# Substitutions in an antibody Fv against a metallopeptidase family protein

Target, a metallopeptidase family protein: MFPVSRERFEAAVMQAIEAIPAEFQPYLEDIHFLVADDSGLRLFGLYEGAGVLAETNLPPRITLFKDTHEHFAESWQELETQVRRTLEHEIGHHFQMGEQELPH

Starting Fv, numbered sequentially along each chain: VH: QVQLVQSGGEVKKPGASVKVSCKASGYIYSFRGVSWVRQAPGQGLEWMGWINAARDKTKYAQKVQGRVSMTIDTHTSTANMELRSLRSDDTAVYYCAKPVFSRFEGGVRPSKLVWGQGTTVTVSS VL: DVVMTQSPLSLPVTLGQPASISCRSSQSLLSKYGTNLLSWFQQRPGQSPRRLIYKASKRASGVPDRFSGSGSGTDFTLKISRVEAEDVGVYYCMQLLQTPYTFGGGTKVEIK

The two are predicted to dock like this:
């Protein structure tokens, strides 16, 4: 377990978004990245949207669950790495791609 | 608020090199990605390239390929663009630009593109 | 390279009246993901550019709602519903579909 402040966790999220390859960045500009406390389900993240191909009045949302990340991390580096993995996975849903299909 | 502060203007002779710096000031969560754009006197904007230091990648416009190098020093939050073998048509204002996030109740979102103030480079014999 | 053509090159307007700026691309900017990758920028005299519109029609944060973008594929429009004195400057469209990213030649908006 590695507890962090909400502001520290949000910084990790922003750093992970910036690390997404530049060619994908224009597609992320209307996504809301939410930070929520875990509901006890031990989810890392959740994508809510119709995907990049669909038109909708609601912005796509990616929720990252702070408590889950804290629970499974034993260091700052482990927490940062998992935040990046979670974000890449949920962004994959936005593009309808698997986590391994995003460029590294 | 995040600001990008660029180095001062320079006058160079043809064949020389110039290095324009772009430093982030204010609150910064990460400084790993920057785009560079230039504007010749009385003309429009021209994209020069970008750097993504998190992925160790650069992309340059073909017009400057082979003469330009872009780097980021993440410890000092400073981006540098070096343009070599200068020609008179490299006379321009050079801008850096970076996406910035907003915090909001519930999370973060991309919010705006922040530009540096510009650096005038004059190439004359 | 994707060529971006703007019209008009100069647009004198009366304060409080609407303004419309056209941008045409040499190829469709509708990506395989269904998104039009076109942005609009404003450059006031003596200032750095600022982004007004992204994804053809979405206003950037802090941009007044008198600015709107429309269009798809190869034809795009920026509209200012009621021009204010602070809207004087040069407006650029920019495609982000593929590198090198390219700008239109600019449209100078001025008060007549």
């Amino acid at each position: 377990m590695f507890p962090v402040s909400r502001e520290r966790f949000e910084a990790a999220v922003m750093q992970a978004i910036e690390a997404i390859p530049a060619e994908f960045q224009p597609y992320l500009e209307d996504i809301h990245f939410l930070v929520a406390d875990d509901s006890g389900l031990r989810l890392f993240g959740l994508y809510e949207g119709a995907g990049v191909l669909a038109e909708t009045n609601l912005p796509p949302r990616i929720t990252l669950f702070k408590d889950t990340h804290e629970h499974f991390a034993e260091s700052w580096q482990e927490l940062e790495t998992q935040v990046r993995r979670t974000l890449e996975h949920e962004i994959g849903h936005h593009f309808q791609m698997g986590e391994q299909e995003l460029p590294h | 608020q995040v600001q990008l502060v660029q180095s001062g203007g320079e006058v160079k002779k043809p064949g020389a090199s110039v290095k324009v710096s772009c430093k982030a000031s204010g609150y910064i969560y990460s400084f790993r990605g920057v785009s560079w754009v230039r504007q010749a006197p009385g003309q429009g904007l021209e994209w020069m390239g970008w750097i993504n230091a998190a992925r160790d990648k650069t992309k340059y416009a073909q017009k400057v390929q082979g003469r330009v190098s872009m780097t980021i020093d993440t410890h000092t939050s400073t981006a540098n663009m070096e343009l070599r073998s200068l020609r008179s048509d490299d006379t321009a204002v050079y801008y850096c630009a970076k996406p910035v996030f907003s915090r909001f109740e519930g999370g973060v979102r991309p919010s705006k593109l922040v530009w540096g103030q510009g650096t005038t480079v004059t190439v004359s014999s | 390279d994707v060529v971006m053509t703007q019209s008009p090159l100069s647009l004198p307007v009366t304060l409080g009246q609407p303004a419309s700026i056209s941008c045409r691309s040499s190829q469709s900017l509708l990506s395989k993901y269904g998104t039009n990758l076109l942005s609009w920028f404003q450059q006031r005299p003596g200032q750095s550019p600022r982004r007004l519109i992204y994804k053809a029609s979405k206003r950037a944060s802090g941009v007044p709602d008198r600015f709107s973008g429309s269009g798809s594929g190869t034809d795009f429009t920026l509209k200012i519903s009621r021009v204010e004195a602070e809207d004087v400057g040069v407006y650029y469209c920019m495609q982000l579909l593929q590198t090198p990213y390219t700008f239109g030649g600019g449209t100078k908006v001025e008060i007549k």

All structures and effects on binding described here were computed by a predictive model rather than measured.

## Variant 1

Heavy R32N + G33F was predicted to bind more tightly than the starting design and became the parent. In CDR-H1, N32 kept the arginine's contact and backbone hydrogen bond with target E18. Heavy F33 gave up the glycine's backbone bond to E18 but rested against both that residue and target A22. Covering more of the target with a ring may have helped, although neither substitution was tested alone.

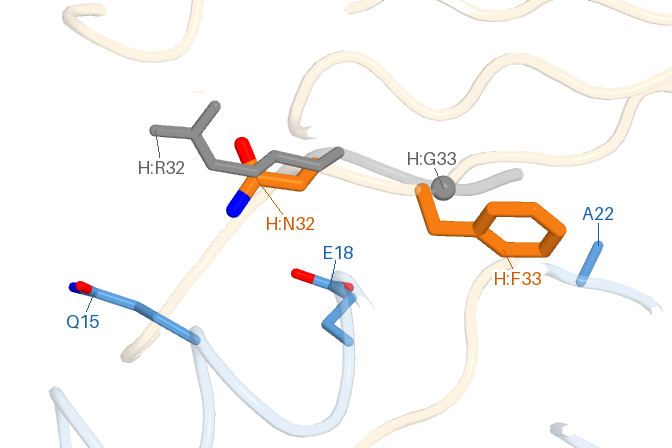
Heavy R32N + G33F near target Q15, E18 and A22, with old side chains in gray, new ones in orange and target residues in blue. These views use one predicted model apiece and draw its polar contacts as dashes; the description keeps to bonds found in a majority of the models.

## Variant 2

Heavy P110I + light L96I outperformed the parent in silico, and both substitutions were carried forward. In CDR-H3, the proline had touched target E29 and F33, of which the isoleucine kept only E29. In CDR-L3, I96 met target P26, a contact the leucine no longer held steadily in the parent. The differently branched side chain may have fitted that proline ring better, but the gain belonged to the pair.

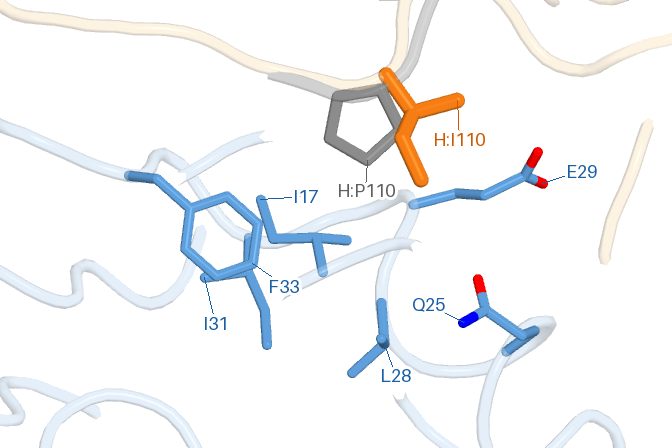
Heavy P110I with target L28, E29 and F33 among the surrounding residues.

## Variant 3

Heavy F33R + R55Q left predicted binding about the same, so the parent stayed. Where heavy F33 had only grazed target E18 and A22, the arginine lay against E18 and hydrogen-bonded to target Q25. In CDR-H2, Q55 kept the bond to the backbone of target A19 but lost the one to H104. Heavy N32 also lost its backbone bond to E18, so gains and losses may have cancelled.

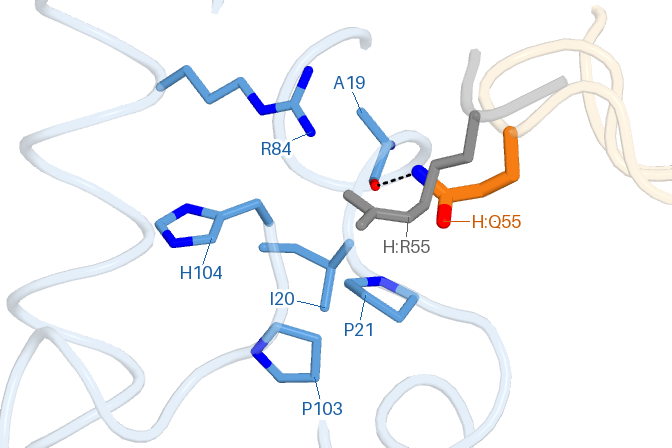
Heavy R55Q beside target A19, P21 and H104.

## Variant 4

Heavy G106S + light Y33G produced a large predicted loss and was discarded. Heavy S106 preserved the main-chain hydrogen bond with target V35. In CDR-L1, however, glycine kept none of the tyrosine's contacts with target Y27, V52 and F95. Removing a ring from this hydrophobic patch was the likelier cause, though a cost from the serine could not be excluded.

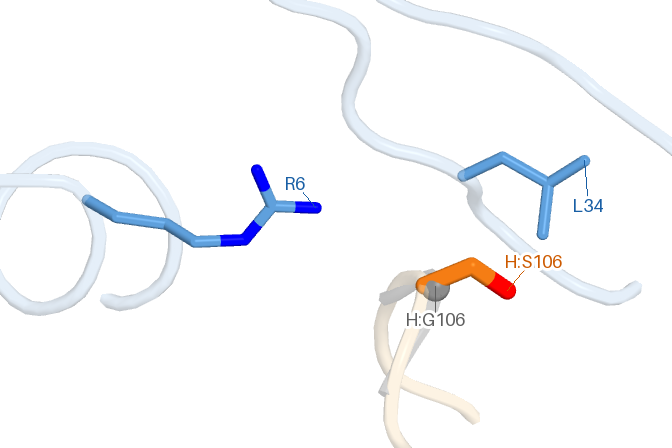
Heavy G106S near target R6 and L34.

## Variant 5

Heavy V108T + light K58R was predicted to bind more weakly than the parent. Heavy T108 still touched target M14 and paired with the backbone of target F33, but it lost the valine's contact with E10. Light R58 only brushed target D30, which the lysine had rested against. Threonine resembles valine in shape, so its polar hydroxyl may have been the difficulty beside a methionine.

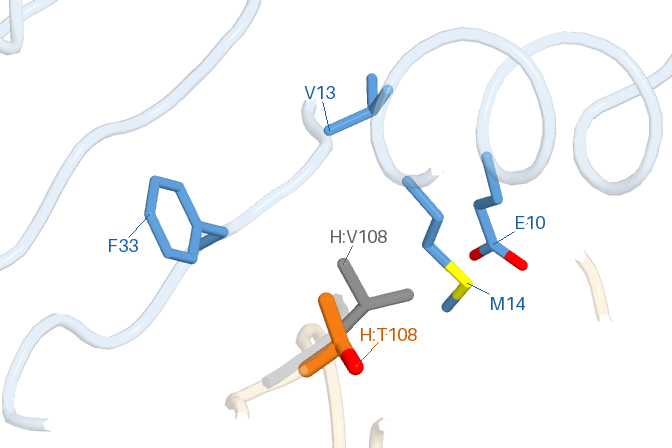
Heavy V108T among target E10, V13, M14 and F33.

## Variant 6

Heavy I110N + light K58R underperformed in silico and was set aside. Heavy N110 retained little of the isoleucine's contact with target E29, while light R58 this time formed a salt bridge with target D30. Reduced nonpolar packing in CDR-H3 plausibly outweighed the new charge pair.

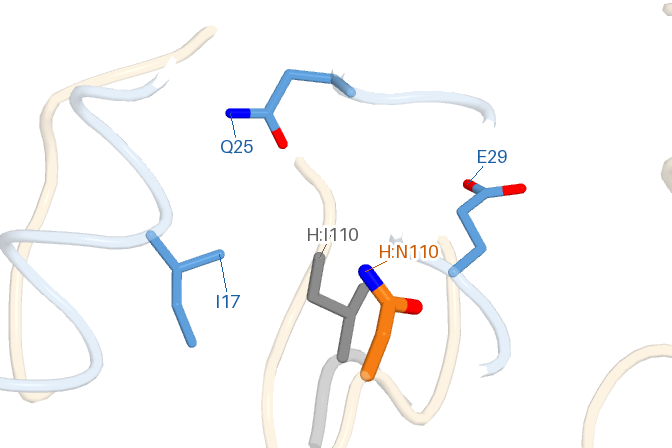
Heavy I110N near target I17, Q25 and E29.

## Variant 7

With heavy Y29F + F101Y, the Fv was predicted to bind much more weakly. Both rings kept their target partners: A11 and M14 for heavy 29, and M14, I17 and E18 for heavy 101. Elsewhere, heavy S30 and N52 lost interactions with E18. These modest changes did not explain so large a drop, although an added hydroxyl near M14 and I17 could have been costly to bury.

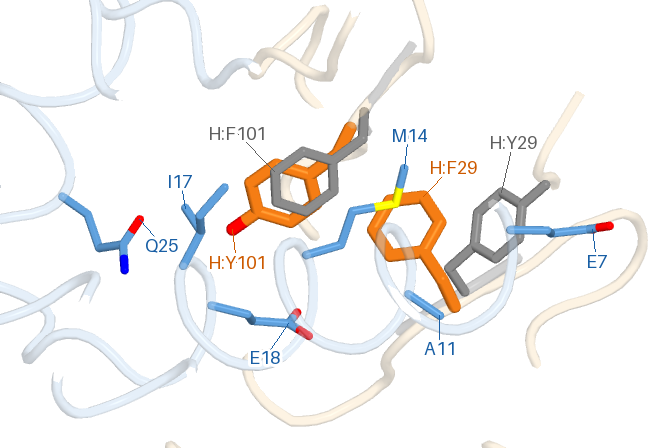
Heavy Y29F + F101Y alongside target A11, M14, I17 and E18.

## Variant 8

Heavy V108S + I110K fell far below the parent in silico. Heavy S108 touched target H32 instead of E10 and M14, and its main-chain bond with target F33 disappeared. Heavy K110 found no stable partner, even though the isoleucine had lain against the acidic target E29. Making both side chains polar probably unseated this stretch of CDR-H3, and new contacts elsewhere with target E7 and E10 did not compensate.

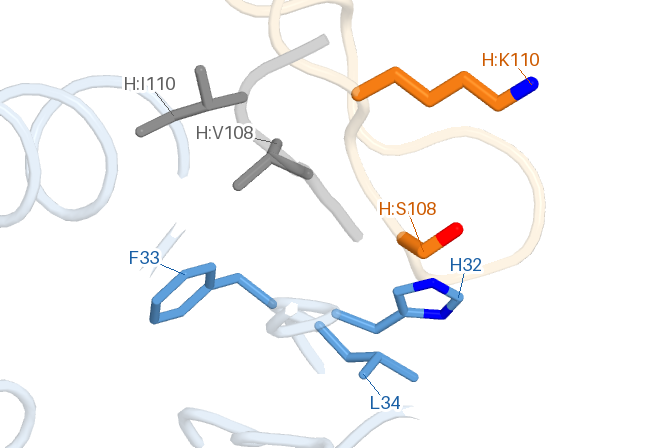
Heavy V108S + I110K near target H32, F33 and L34, with the parent laid onto the new pose.

## Variant 9

Heavy A54V + R55L gave a predicted loss and was not kept. Heavy V54 touched target A19, as alanine had. Heavy L55 stayed against target P21 but lost the arginine's hydrogen bonds to the backbones of A19 and H104. A leucine side chain cannot donate such bonds, which may have contributed, as may the extra bulk of the valine.

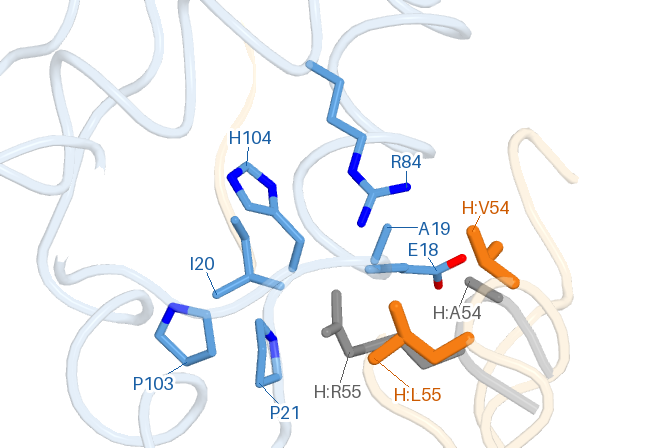
Heavy A54V + R55L beside target A19, P21 and H104.

## Variant 10

Heavy I28T + P99K brought a predicted gain and became the new parent. Heavy 28 had no lasting contact with the target before or after. The proline at heavy 99 had only skimmed target E18, whereas the lysine reached target E29 and formed a salt bridge. Heavy R103 also gained a salt bridge with target E7, and heavy I110 a contact with target L28. Better charge pairing was the most direct explanation, though an indirect effect of T28 remained possible.

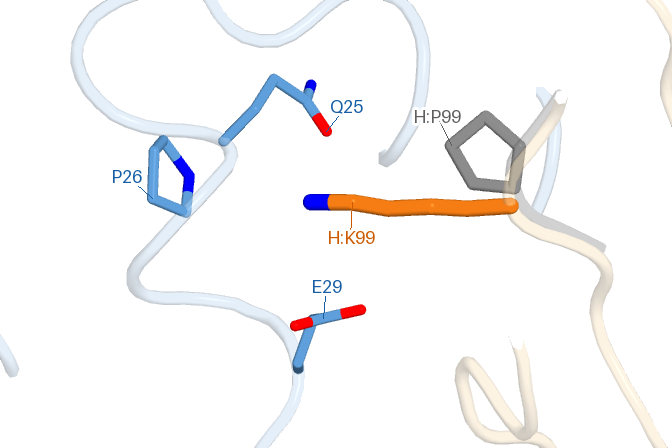
Heavy P99K near target Q25, P26 and E29.

## Variant 11

Light Y33F + K58R made no appreciable difference in silico and was not adopted. Light F33 kept the tyrosine's contacts with target F24, Y27, V52 and F95, suggesting that the ring mattered more than its hydroxyl. Light R58 turned the lysine's contact with target D30 into a salt bridge without evident benefit.

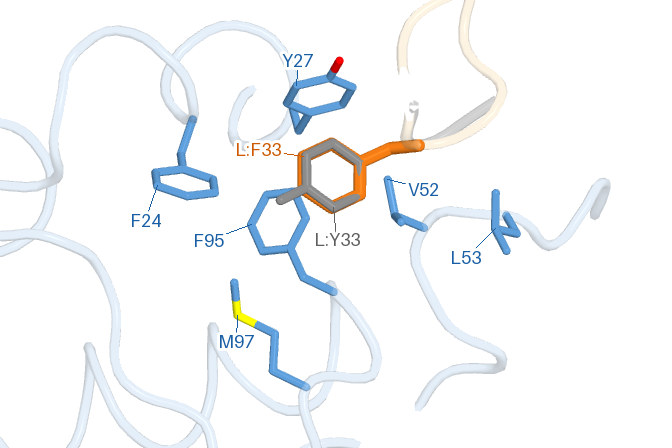
Light Y33F among target F24, Y27, V52 and F95.

## Variant 12

Heavy R109P + light Y54H was predicted to bind far more weakly than the parent. The proline touched target F33, whereas the arginine had lain on target H32. In the light framework, H54 remained against target E29 but lost the tyrosine's hydrogen bond to D30. Heavy N32 and N52 also lost hydrogen bonds to target E18. Proline restricts the backbone and may have distorted CDR-H3, but its effect could not be separated from the histidine's.

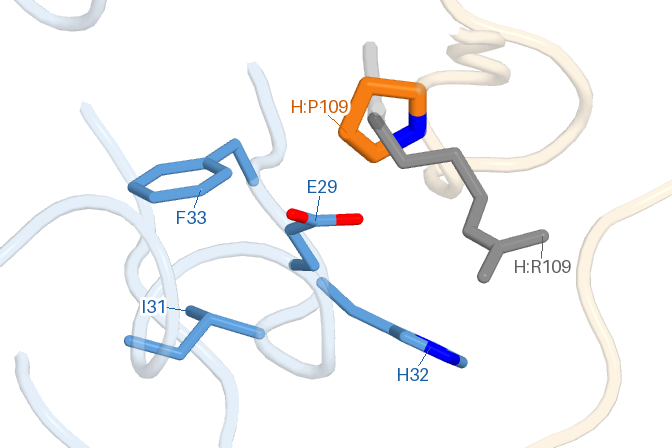
Heavy R109P beside target E29, I31, H32 and F33.

## Variant 13

Heavy V34L + light K58R performed on a par with the parent in silico, and the parent was retained. Neither valine nor leucine at heavy 34 engaged the target steadily, and light R58 again formed a salt bridge with target D30. Its presence in two neutral pairs suggested that the losses in variants 5 and 6 came mainly from heavy V108T and I110N.

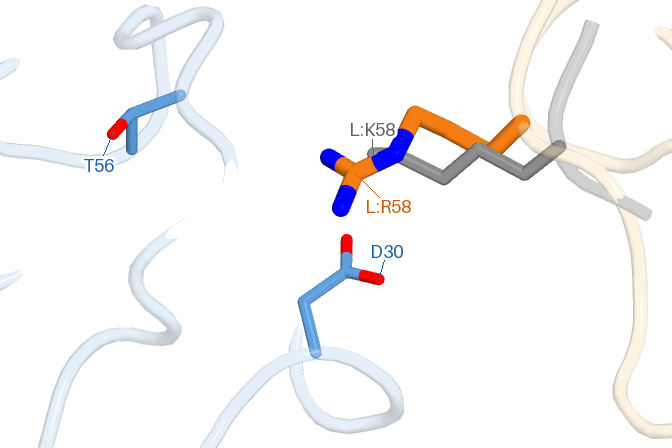
Light K58R near target D30 and T56.

## Variant 14

Heavy F101D + light Y33I led to a steep predicted loss. Heavy D101 kept contact with target M14 but not I17 or E18, while light I33 kept target Y27 and F95 but not F24 or V52. Both sites thus lost an aromatic ring and part of their packing. The aspartate may also have been repelled by the nearby E18.

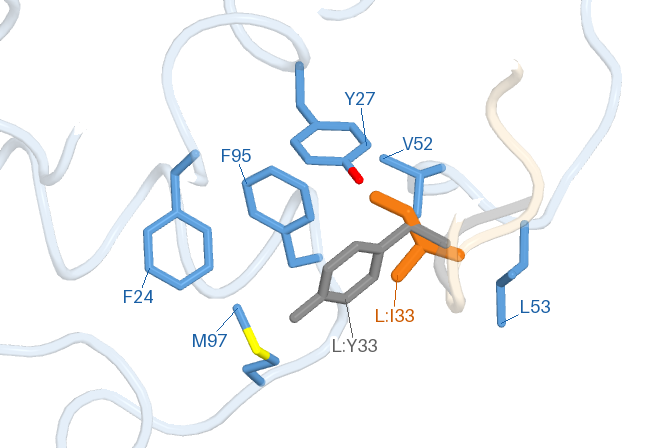
Light Y33I among target F24, Y27, V52 and F95.

## Variant 15

For heavy K99R + light Y33F, predicted binding was essentially unchanged, and neither substitution was kept. Heavy R99 preserved the salt bridge with target E29, though not the lysine's packing against it. Light F33 again matched the tyrosine's contacts. A positive charge at the first site and a ring at the second appeared to be sufficient.

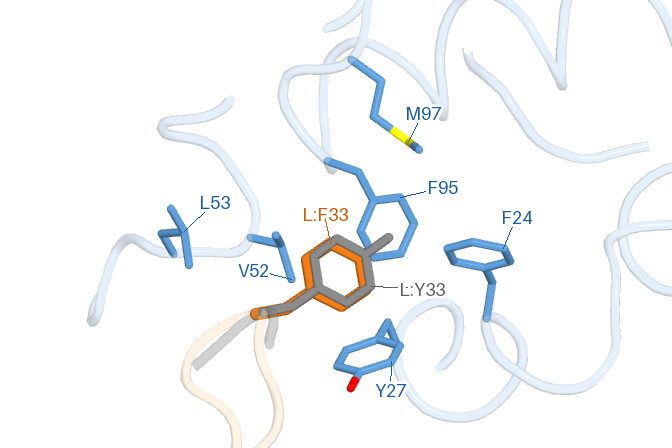
Light Y33F with target F24, Y27, V52, L53, F95 and M97.

## The final design

Variant 10 was the best design overall and was predicted to bind much more tightly than the starting Fv, with a confidently modelled interface. It carried heavy I28T + R32N + G33F + P99K + P110I and light L96I.

Final sequence: VH: QVQLVQSGGEVKKPGASVKVSCKASGYTYSFNFVSWVRQAPGQGLEWMGWINAARDKTKYAQKVQGRVSMTIDTHTSTANMELRSLRSDDTAVYYCAKKVFSRFEGGVRISKLVWGQGTTVTVSS VL: DVVMTQSPLSLPVTLGQPASISCRSSQSLLSKYGTNLLSWFQQRPGQSPRRLIYKASKRASGVPDRFSGSGSGTDFTLKISRVEAEDVGVYYCMQILQTPYTFGGGTKVEIK

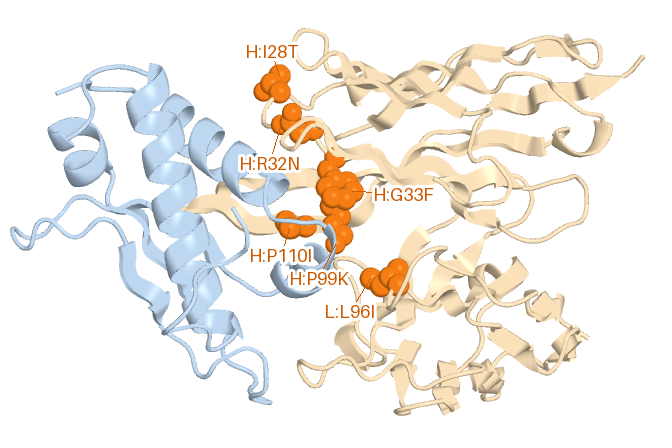
The final complex, with the target in pale blue, the binder in pale orange and side chains that differ from the start as orange spheres.

## What this target wants from a binder

The predictions favored aromatic rings on two hydrophobic patches: tyrosine or phenylalanine at light 33 against target F24, Y27, V52 and F95, and phenylalanine at heavy 101 against target M14 and I17. They also favored a CDR-H3 whose backbone paired with target V35 and F33 through heavy G106 and V108, with nonpolar side chains at heavy 108 and 110. Packing by heavy F33 on target A22 and by light I96 on target P26 accompanied gains.

Around these contacts, the preferred design met acidic residues with positive side chains and hydrogen bonds. Heavy S30, N32 and K98 engaged target E18, and heavy R103 engaged target E7 and E10. Heavy K99, where arginine also served, joined light R51 at target E29, while light Y54 and K55 held target D30. Heavy 55 appeared to prefer a hydrogen-bond donor for the backbone of target A19.

The predictions disfavored variants that removed the ring at light 33, put tyrosine or aspartate at heavy 101, or made heavy 108 or 110 polar. They also disfavored heavy A54V + R55L and heavy R109P + light Y54H. Because every variant changed two residues, these preferences for individual positions remain inferences.